Student: How does a nanobody hold a surface that mixes charged side chains, greasy patches and exposed backbone? It has to pack against some groups while replacing the water around others. The target is a GrpB family protein: MGSKAVEVMPYDESWRQDFEEICCELKTALGKLALRIEHVGSTSVKGLSAKPVIDIDVVIKDYTVFDEVITALENRGYYYEGDLGIPEREAFGYVGREHLMKHHLYVCPENSRELKRHLLFRDHLRSHPEDAAEYSRIKEEGAALYPEDMDSYIKHKSPFIEKIYKEIGI

The starting nanobody is: QVQLQESGGGLVQAGGSLRLSCAASGTTISNYNMGWYRQAPGKERELVAGISVNGRALYADSVKSRFTISRDNAKNTVYLQMNSLKPEDTAVYYCAAVRVGSPDIDYWGQGTQVTVSS

Here is the predicted structure of the unmutated complex.
């Protein structure tokens, strides 16, 4: 079994607090190394159905501080996993940390194209409830069609995501 | 079918040592962050040690300096060397695998009992 069950649920109000708890630990670990810590992805949009995983972008000045960032995060139980094929979006994994909600941790330099895409997409959905509702429907349809097939689920969502990117110019 | 099989548990006198092994089958561990958890009677399962795909290790404060986690990707096996054992280390020890990029534990082992007598 290499794939997990696809899980999509209605927006949960507790996700804001879950992000804040993770953010608090990250601020403690990183101090001034983190310029900002952004809640991104679907759990950052009120009313949007989502996989119950908090997506986080830590913003840093540039790569001159990245070795320090790696060390600080490793002292808190995170592991650097590379960019996983997406430039200027550095992934960190973990084993343990069950006191925190499930999350994806990314570190991006301030001028990262991926950071900009994450923020513009989030901000668009926050201000366009009809698009958020359509995205919820598409996710729920995909989860019903492909409950054990994450790759097909992702392909099901891609046309909508691309449509929004085109509309907002990214 | 992926399986994680722990071995090396047993009864040991306080101050003694044990080495646990976690052999994987049905997948290779090279794409997994690996961990050892333990659960004592009446307690929640807790992380003891973790090791990344790149060999970076972390430890619970209660076992730091006494336990060492390691991995041998060629043998598809993760180890936990447990030195200076205390009665408080008595628990069932579980191996866990987390695929790179995933926030979830994908696989658990069946567990192996470690009992430390005073």
């Amino acid at each position: 079994m290499g794939s997990k069950a696809v899980e999509v649920m209605p927006y949960d109000e507790s996700w804001r607090q879950d992000f804040e708890e993770i953010c608090c630990e990250l601020k403690t670990a990183l101090g001034k190394l983190a310029l900002r810590i952004e809640h991104v992805g679907s759990t950052s949009v009120k009313g949007l159905s989502a996989k119950p995983v908090i997506d986080i972008d830590v913003v840093i000045k540039d790569y001159t501080v990245f070795d320090e960032v790696i060390t600080a995060l490793e002292n808190r139980g995170y592991y650097y996993e590379g960019d996983l094929g997406i430039p200027e979006r550095e992934a960190f994994g973990y084993v343990g940390r069950e006191h925190l909600m499930k999350h994806h941790l990314y570190v991006c330099p301030e001028n990262s194209r991926e950071l900009k895409r994450h923020l513009l997409f989030r901000d668009h959905l926050r201000s366009h409830p009809e698009d958020a509702a359509e995205y919820s429907r598409i996710k729920e349809e995909g989860a019903a069609l492909y409950p054990e097939d994450m790759d097909s689920y992702i392909k099901h969502k891609s046309p909508f995501i691309e449509k929004i990117y085109k509309e907002i110019g990214i | 079918q992926v399986q994680l099989q722990e071995s090396g548990g047993g009864l040991v006198q306080a101050g003694g040592s044990l080495r646990l092994s976690c052999a994987a089958s049905g997948t290779t561990i090279s794409n997994y962050n690996m961990g050892w958890y333990r659960q004592a009677p009446g307690k929640e399962r807790e992380l003891v040690a973790g090791i990344s795909v790149n060999g970076r290790a972390l430890y619970a404060d209660s076992v730091k300096s006494r336990f060492t986690i390691s991995r041998d990707n060629a043998k598809n096996t993760v180890y936990l060397q447990m030195n200076s054992l205390k009665p408080e280390d008595t628990a069932v020890y579980y191996c866990a695998a987390v695929r790179v990029g995933s926030p979830d534990i994908d696989y658990w082992g069946q567990g192996t009992q470690v009992t430390v007598s005073s």

Tutor: Both chains are numbered sequentially, so nanobody positions follow no antibody scheme. Every structure and effect on binding here comes from computation, with no experiment behind it.

At the start, the binder's CDR2 lies along target Y79, making backbone hydrogen bonds through G50 and I51. Binder N33 in CDR1 hydrogen-bonds to target E81, while framework Y37 and L47 cover target V95. CDR3 stretches from target E81 and L84 to the lysines K4 and K102.

Student: What does L58E do in CDR2?

Tutor: It is predicted to weaken binding greatly. Binder L58 rests against target G77 and Y79, whereas the glutamate variant has no reliable docked arrangement. Putting a charge against that backbone and aromatic ring probably costs too much lost hydration.

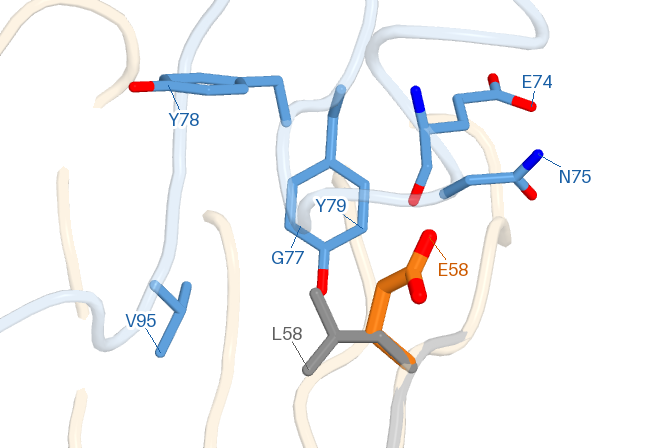
L58E laid onto the earlier design's pose near target G77 and Y79, with the old side chain gray, the new one orange and target residues blue. Here and below, any dashes link polar atoms that lie close in one sampled model; the text goes by what most predictions agree on, which may be fewer bonds.

Student: And L58N together with V98L and P103R in CDR3?

Tutor: Computed binding falls sharply. The original residues touch separate target patches: L58 meets G77 and Y79, V98 meets V95, and P103 meets V53, K102 and H104. The variant cannot be placed with confidence. Arginine may be too large for the proline's space, but no single swap can be blamed.

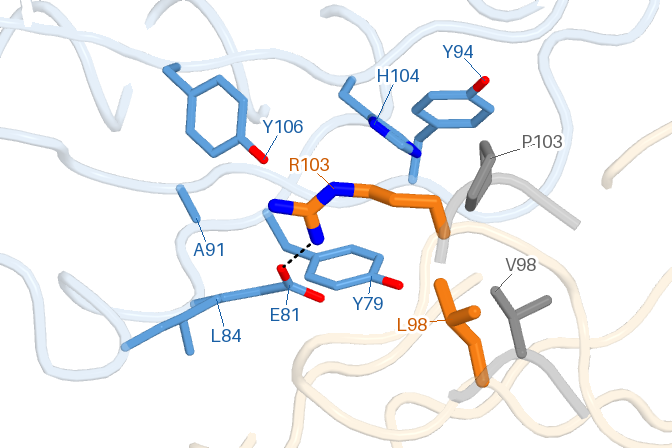
P103R and V98L, with target residues including E81, L84, Y94 and H104.

Student: What about I51F in CDR2?

Tutor: That is predicted to weaken binding. Binder I51 hydrogen-bonds through its backbone to target Y79, but F51 only grazes that residue. A new bond from binder N54 to the backbone of target Y80 does not compensate. The bulkier ring may shift the strand, showing how a side chain can matter even where the backbone makes the contact.

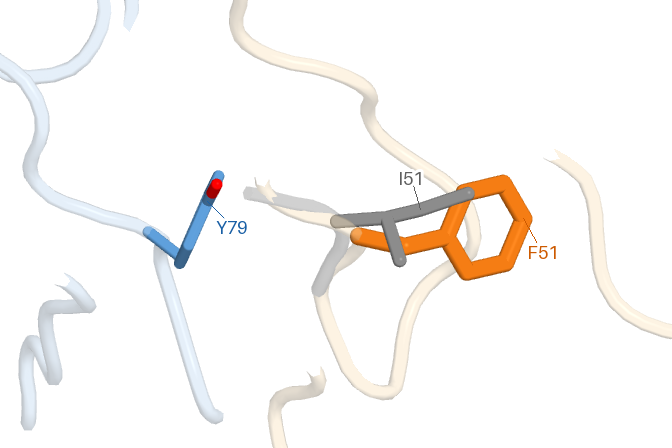
I51F beside target Y79.

Student: Suppose S52G in CDR2 comes with V98L and G101E in CDR3?

Tutor: Computed binding drops a long way. Binder S52 ordinarily lies against target Y79, V98 against V95, and the G101 backbone bonds to E81. No convincing complex emerges for the variant. A glutamate close to target E81 could be repelled, though the three swaps cannot be separated here.

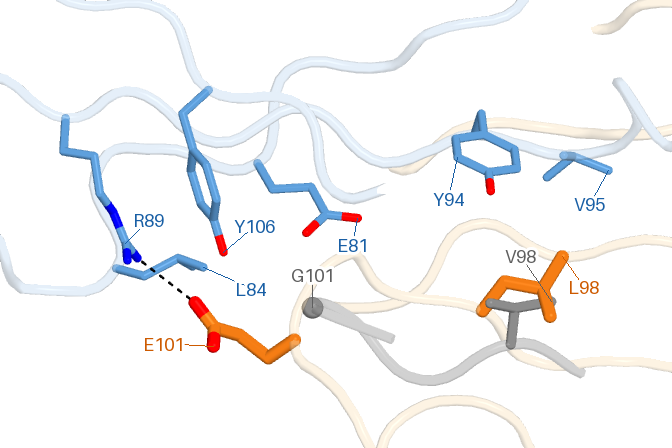
G101E and V98L, with target residues including E81, L84 and V95.

Student: How does P103G fare?

Tutor: It is predicted to weaken binding severely. The binder's proline fits against target V53, K102 and H104, and with glycine the docking becomes uncertain. Glycine removes the side chain and frees the backbone, so CDR3 plausibly loses both packing and shape.

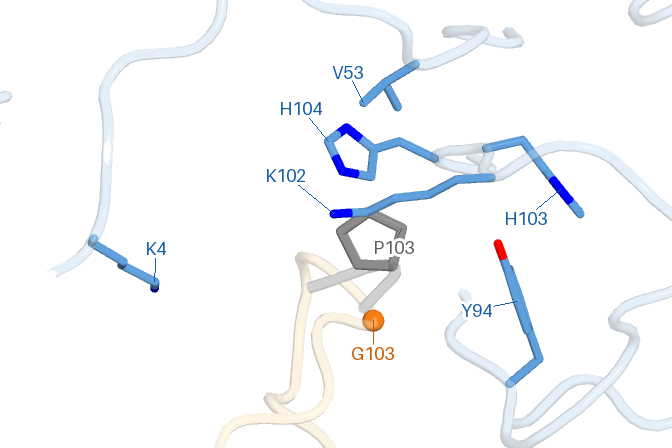
P103G among target V53, Y94, K102, H103 and H104.

Student: And G101F, in the same loop?

Tutor: Computed binding goes far down. Binder G101 brings its backbone close enough to bond with target E81, while the phenylalanine variant finds no dependable pose. There may be no room for a ring, or the loop may need a bend that glycine makes easily.

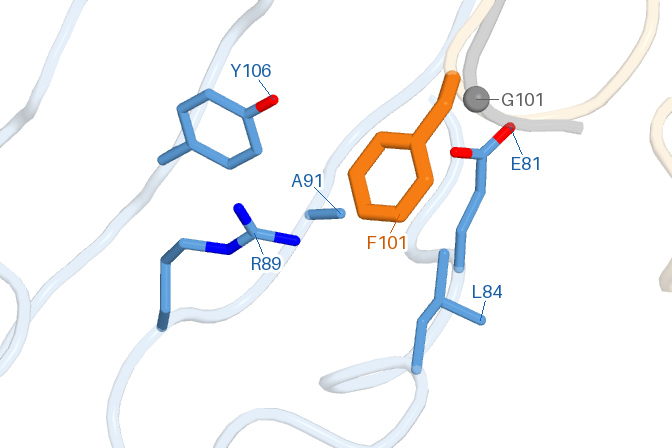
G101F near target E81, L84, R89 and A91.

Student: What happens with D104E in CDR3?

Tutor: It is predicted to strengthen binding greatly, and this becomes the best design so far. Like the aspartate, binder E104 forms salt bridges with target K4 and K102 and packs against K102. The difference appears next door, where binder P103 gains a backbone hydrogen bond to target Y94 and contact with H103. The extra methylene may let the loop settle more closely while keeping its charges paired.

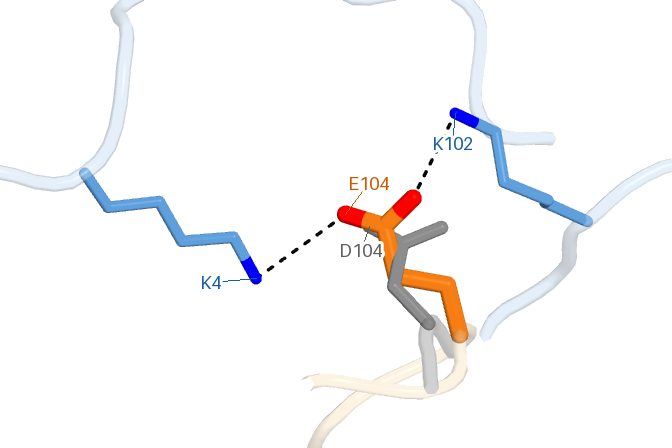
D104E with target K4 and K102.

Student: With E104 kept, what does S52G do alone?

Tutor: Computed binding goes up, so this swap is carried forward too. Glycine gives up most of the serine's contact with target Y79, but binder N54 gains a hydrogen bond to target E74. A smaller, more flexible residue perhaps lets CDR2 turn toward that helix. The earlier combination containing S52G was therefore a poor guide to the swap alone.

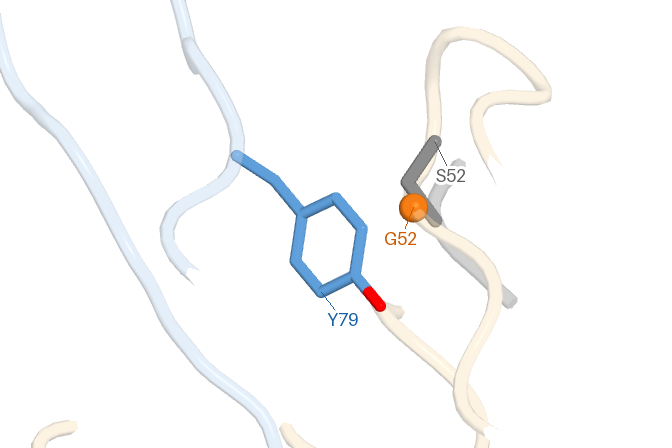
S52G beside target Y79.

Student: What about N33S, R56Y and E104W, one in each CDR?

Tutor: Together they are predicted to weaken binding substantially. In the best design so far, N33 touches target Y79 and bonds to E81, R56 lies against Y79 and forms a salt bridge with E74, and E104 pairs with K102. The variant has no trustworthy pose. Removing both charges while shortening a hydrogen-bonding side chain could explain that, but each swap's share is unknown.

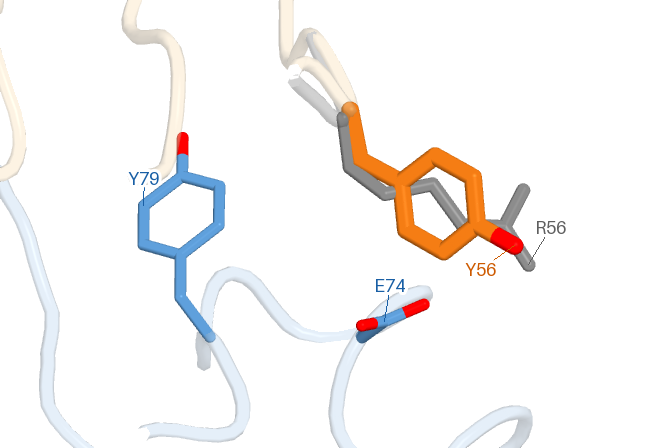
R56Y laid onto the earlier design's pose, with target E74 and Y79.

Student: And P103A?

Tutor: Computed binding is essentially unchanged, and proline stays. Binder A103 keeps the backbone bond to target Y94 and the packing on K102 and H103, while losing V53 and H104. The ring thus seems dispensable here. Alanine may preserve enough bulk and backbone restraint where glycine does not, although the glycine variant lacks the swaps at 52 and 104.

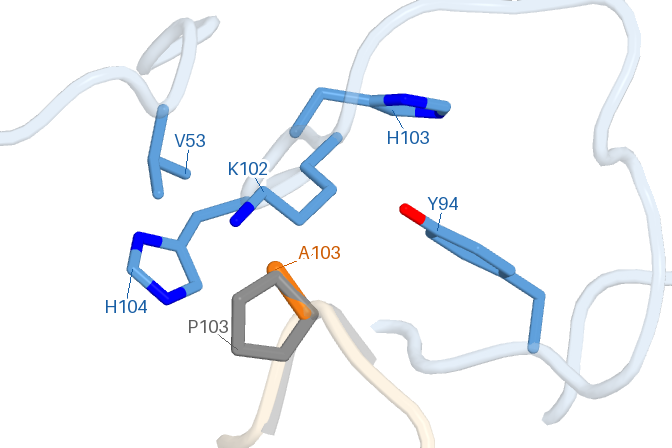
P103A among target V53, Y94, K102, H103 and H104.

Student: What comes of V100Y in CDR3?

Tutor: It is predicted to weaken binding considerably. Binder Y100 lies against target E81 and L84, just as valine does, so the contacts do not explain the loss. A compact side chain may simply fit this spot with less strain.

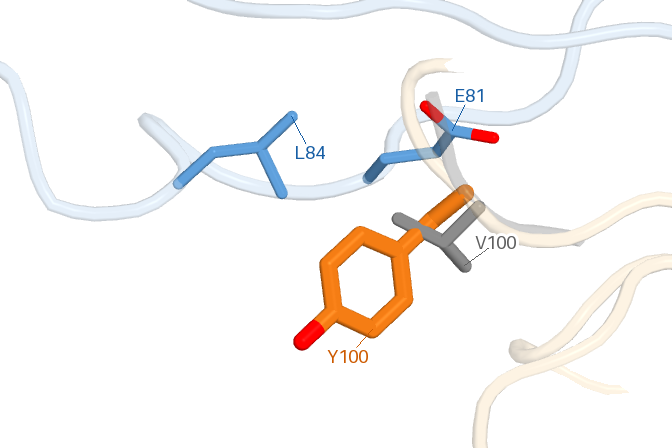
V100Y with target E81 and L84.

Student: How about I51H and G101V, plus Y107W at the end of CDR3?

Tutor: Computed binding goes down steeply, and the complex cannot be modelled reliably. In the best design so far, the I51 backbone bonds to target Y79 and the G101 backbone to E81 and H104, while binder Y107 makes no lasting contact. Since phenylalanine at either 51 or 101 lowers predicted binding, those positions are suspects, but this combination isolates neither.

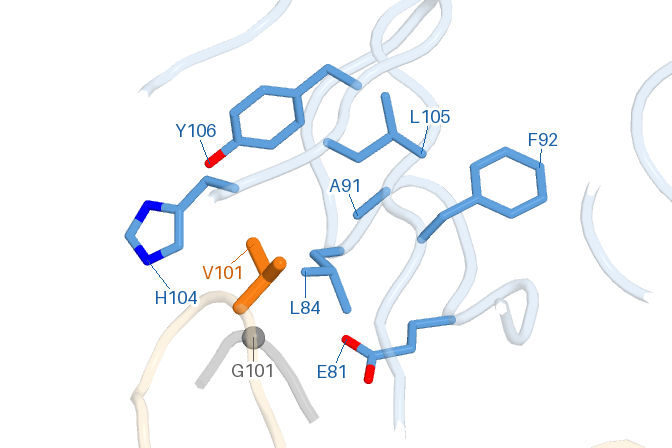
G101V with target residues including E81, L84 and H104.

Student: And V100R?

Tutor: Predicted binding weakens, though less than with tyrosine. Binder R100 retains the packing on target E81 and L84 and adds a hydrogen bond to the E81 backbone, without forming a salt bridge. Restraining and partly dehydrating a long charged chain may cost more than that bond returns. Both results fit a preference for something compact.

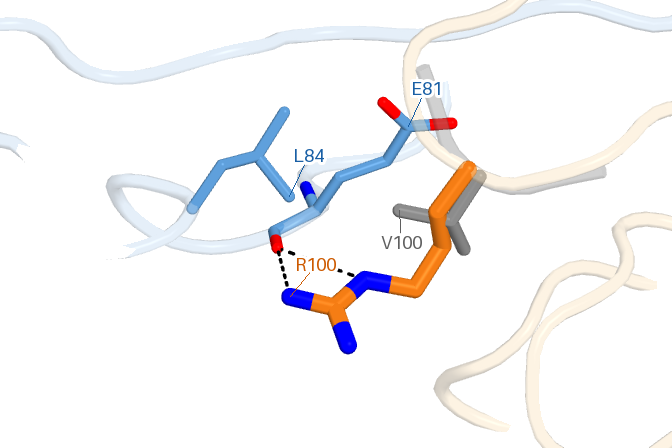
V100R with target E81 and L84.

Student: What does E104M do?

Tutor: Computed binding goes down. Binder M104 still lies along target K102 but cannot form the glutamate's salt bridge. As the two side chains have similar reach, this suggests that the negative charge matters as well as the length.

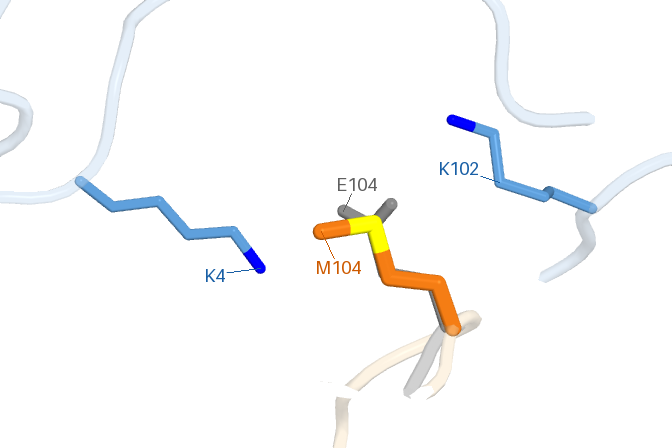
E104M with target K4 and K102.

Student: And R56K and L58N in CDR2, with D106S in CDR3?

Tutor: The combination is predicted to strengthen binding, and all three swaps are kept. Binder N58 preserves the leucine's packing on target G77 and Y79 and adds a hydrogen bond to Y79. K56 still touches target E74 but loses the arginine's salt bridge and its contact with Y79. S106 gives up the salt bridge to target K4, and binder G50 loses its backbone bond to Y79.

Neutral asparagine may suit a spot where glutamate's charge does not. Still, with so much lost, the contacts explain the gain only partly, and no swap earns the credit alone.

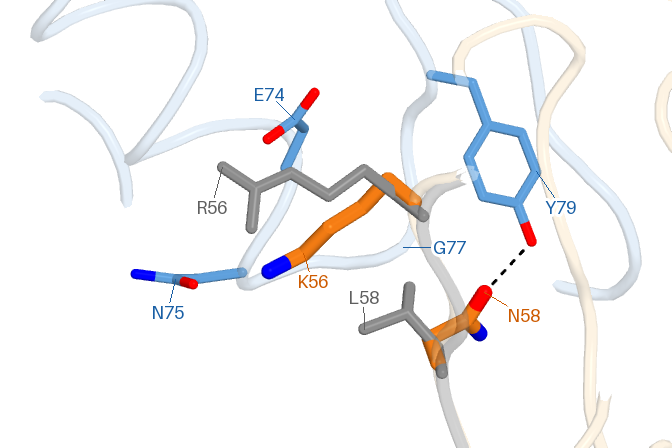
R56K and L58N with target E74, N75, G77 and Y79.

Student: Which design comes out best overall?

Tutor: The one carrying S52G, R56K, L58N, D104E and D106S. Its modelled interface is confident, and its predicted binding is far stronger than at the start. Its sequence is: QVQLQESGGGLVQAGGSLRLSCAASGTTISNYNMGWYRQAPGKERELVAGIGVNGKANYADSVKSRFTISRDNAKNTVYLQMNSLKPEDTAVYYCAAVRVGSPEISYWGQGTQVTVSS

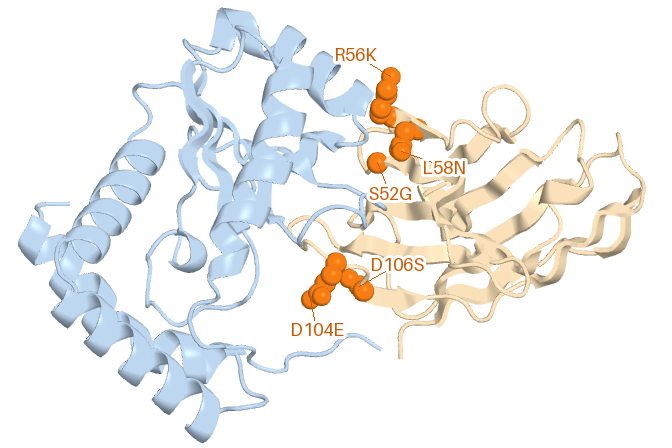
The whole final complex, with the target pale blue, the binder pale orange and side chains that differ from the start as orange spheres.

Student: So what does this target want from a binder?

Tutor: The predictions favor a close fit along the strand bearing target Y79 and E81. That means isoleucine at binder 51 and glycine at 101, whose backbones make hydrogen bonds, and compact valine at 100 against target L84. In CDR2, they favor glycine at 52, with N54 reaching target E74, and an uncharged residue at 58, asparagine in the best design. At 104 they favor glutamate, paired with target K102, beside proline or alanine at 103.

Binder N33 on target E81, and Y37, L47 and V98 around target V95, also form part of the interface, though none is varied alone. The predictions argue against aromatic bulk at 51, 100 or 101, arginine at 100, glutamate at 58, glycine at 103, and removing the charge at 104.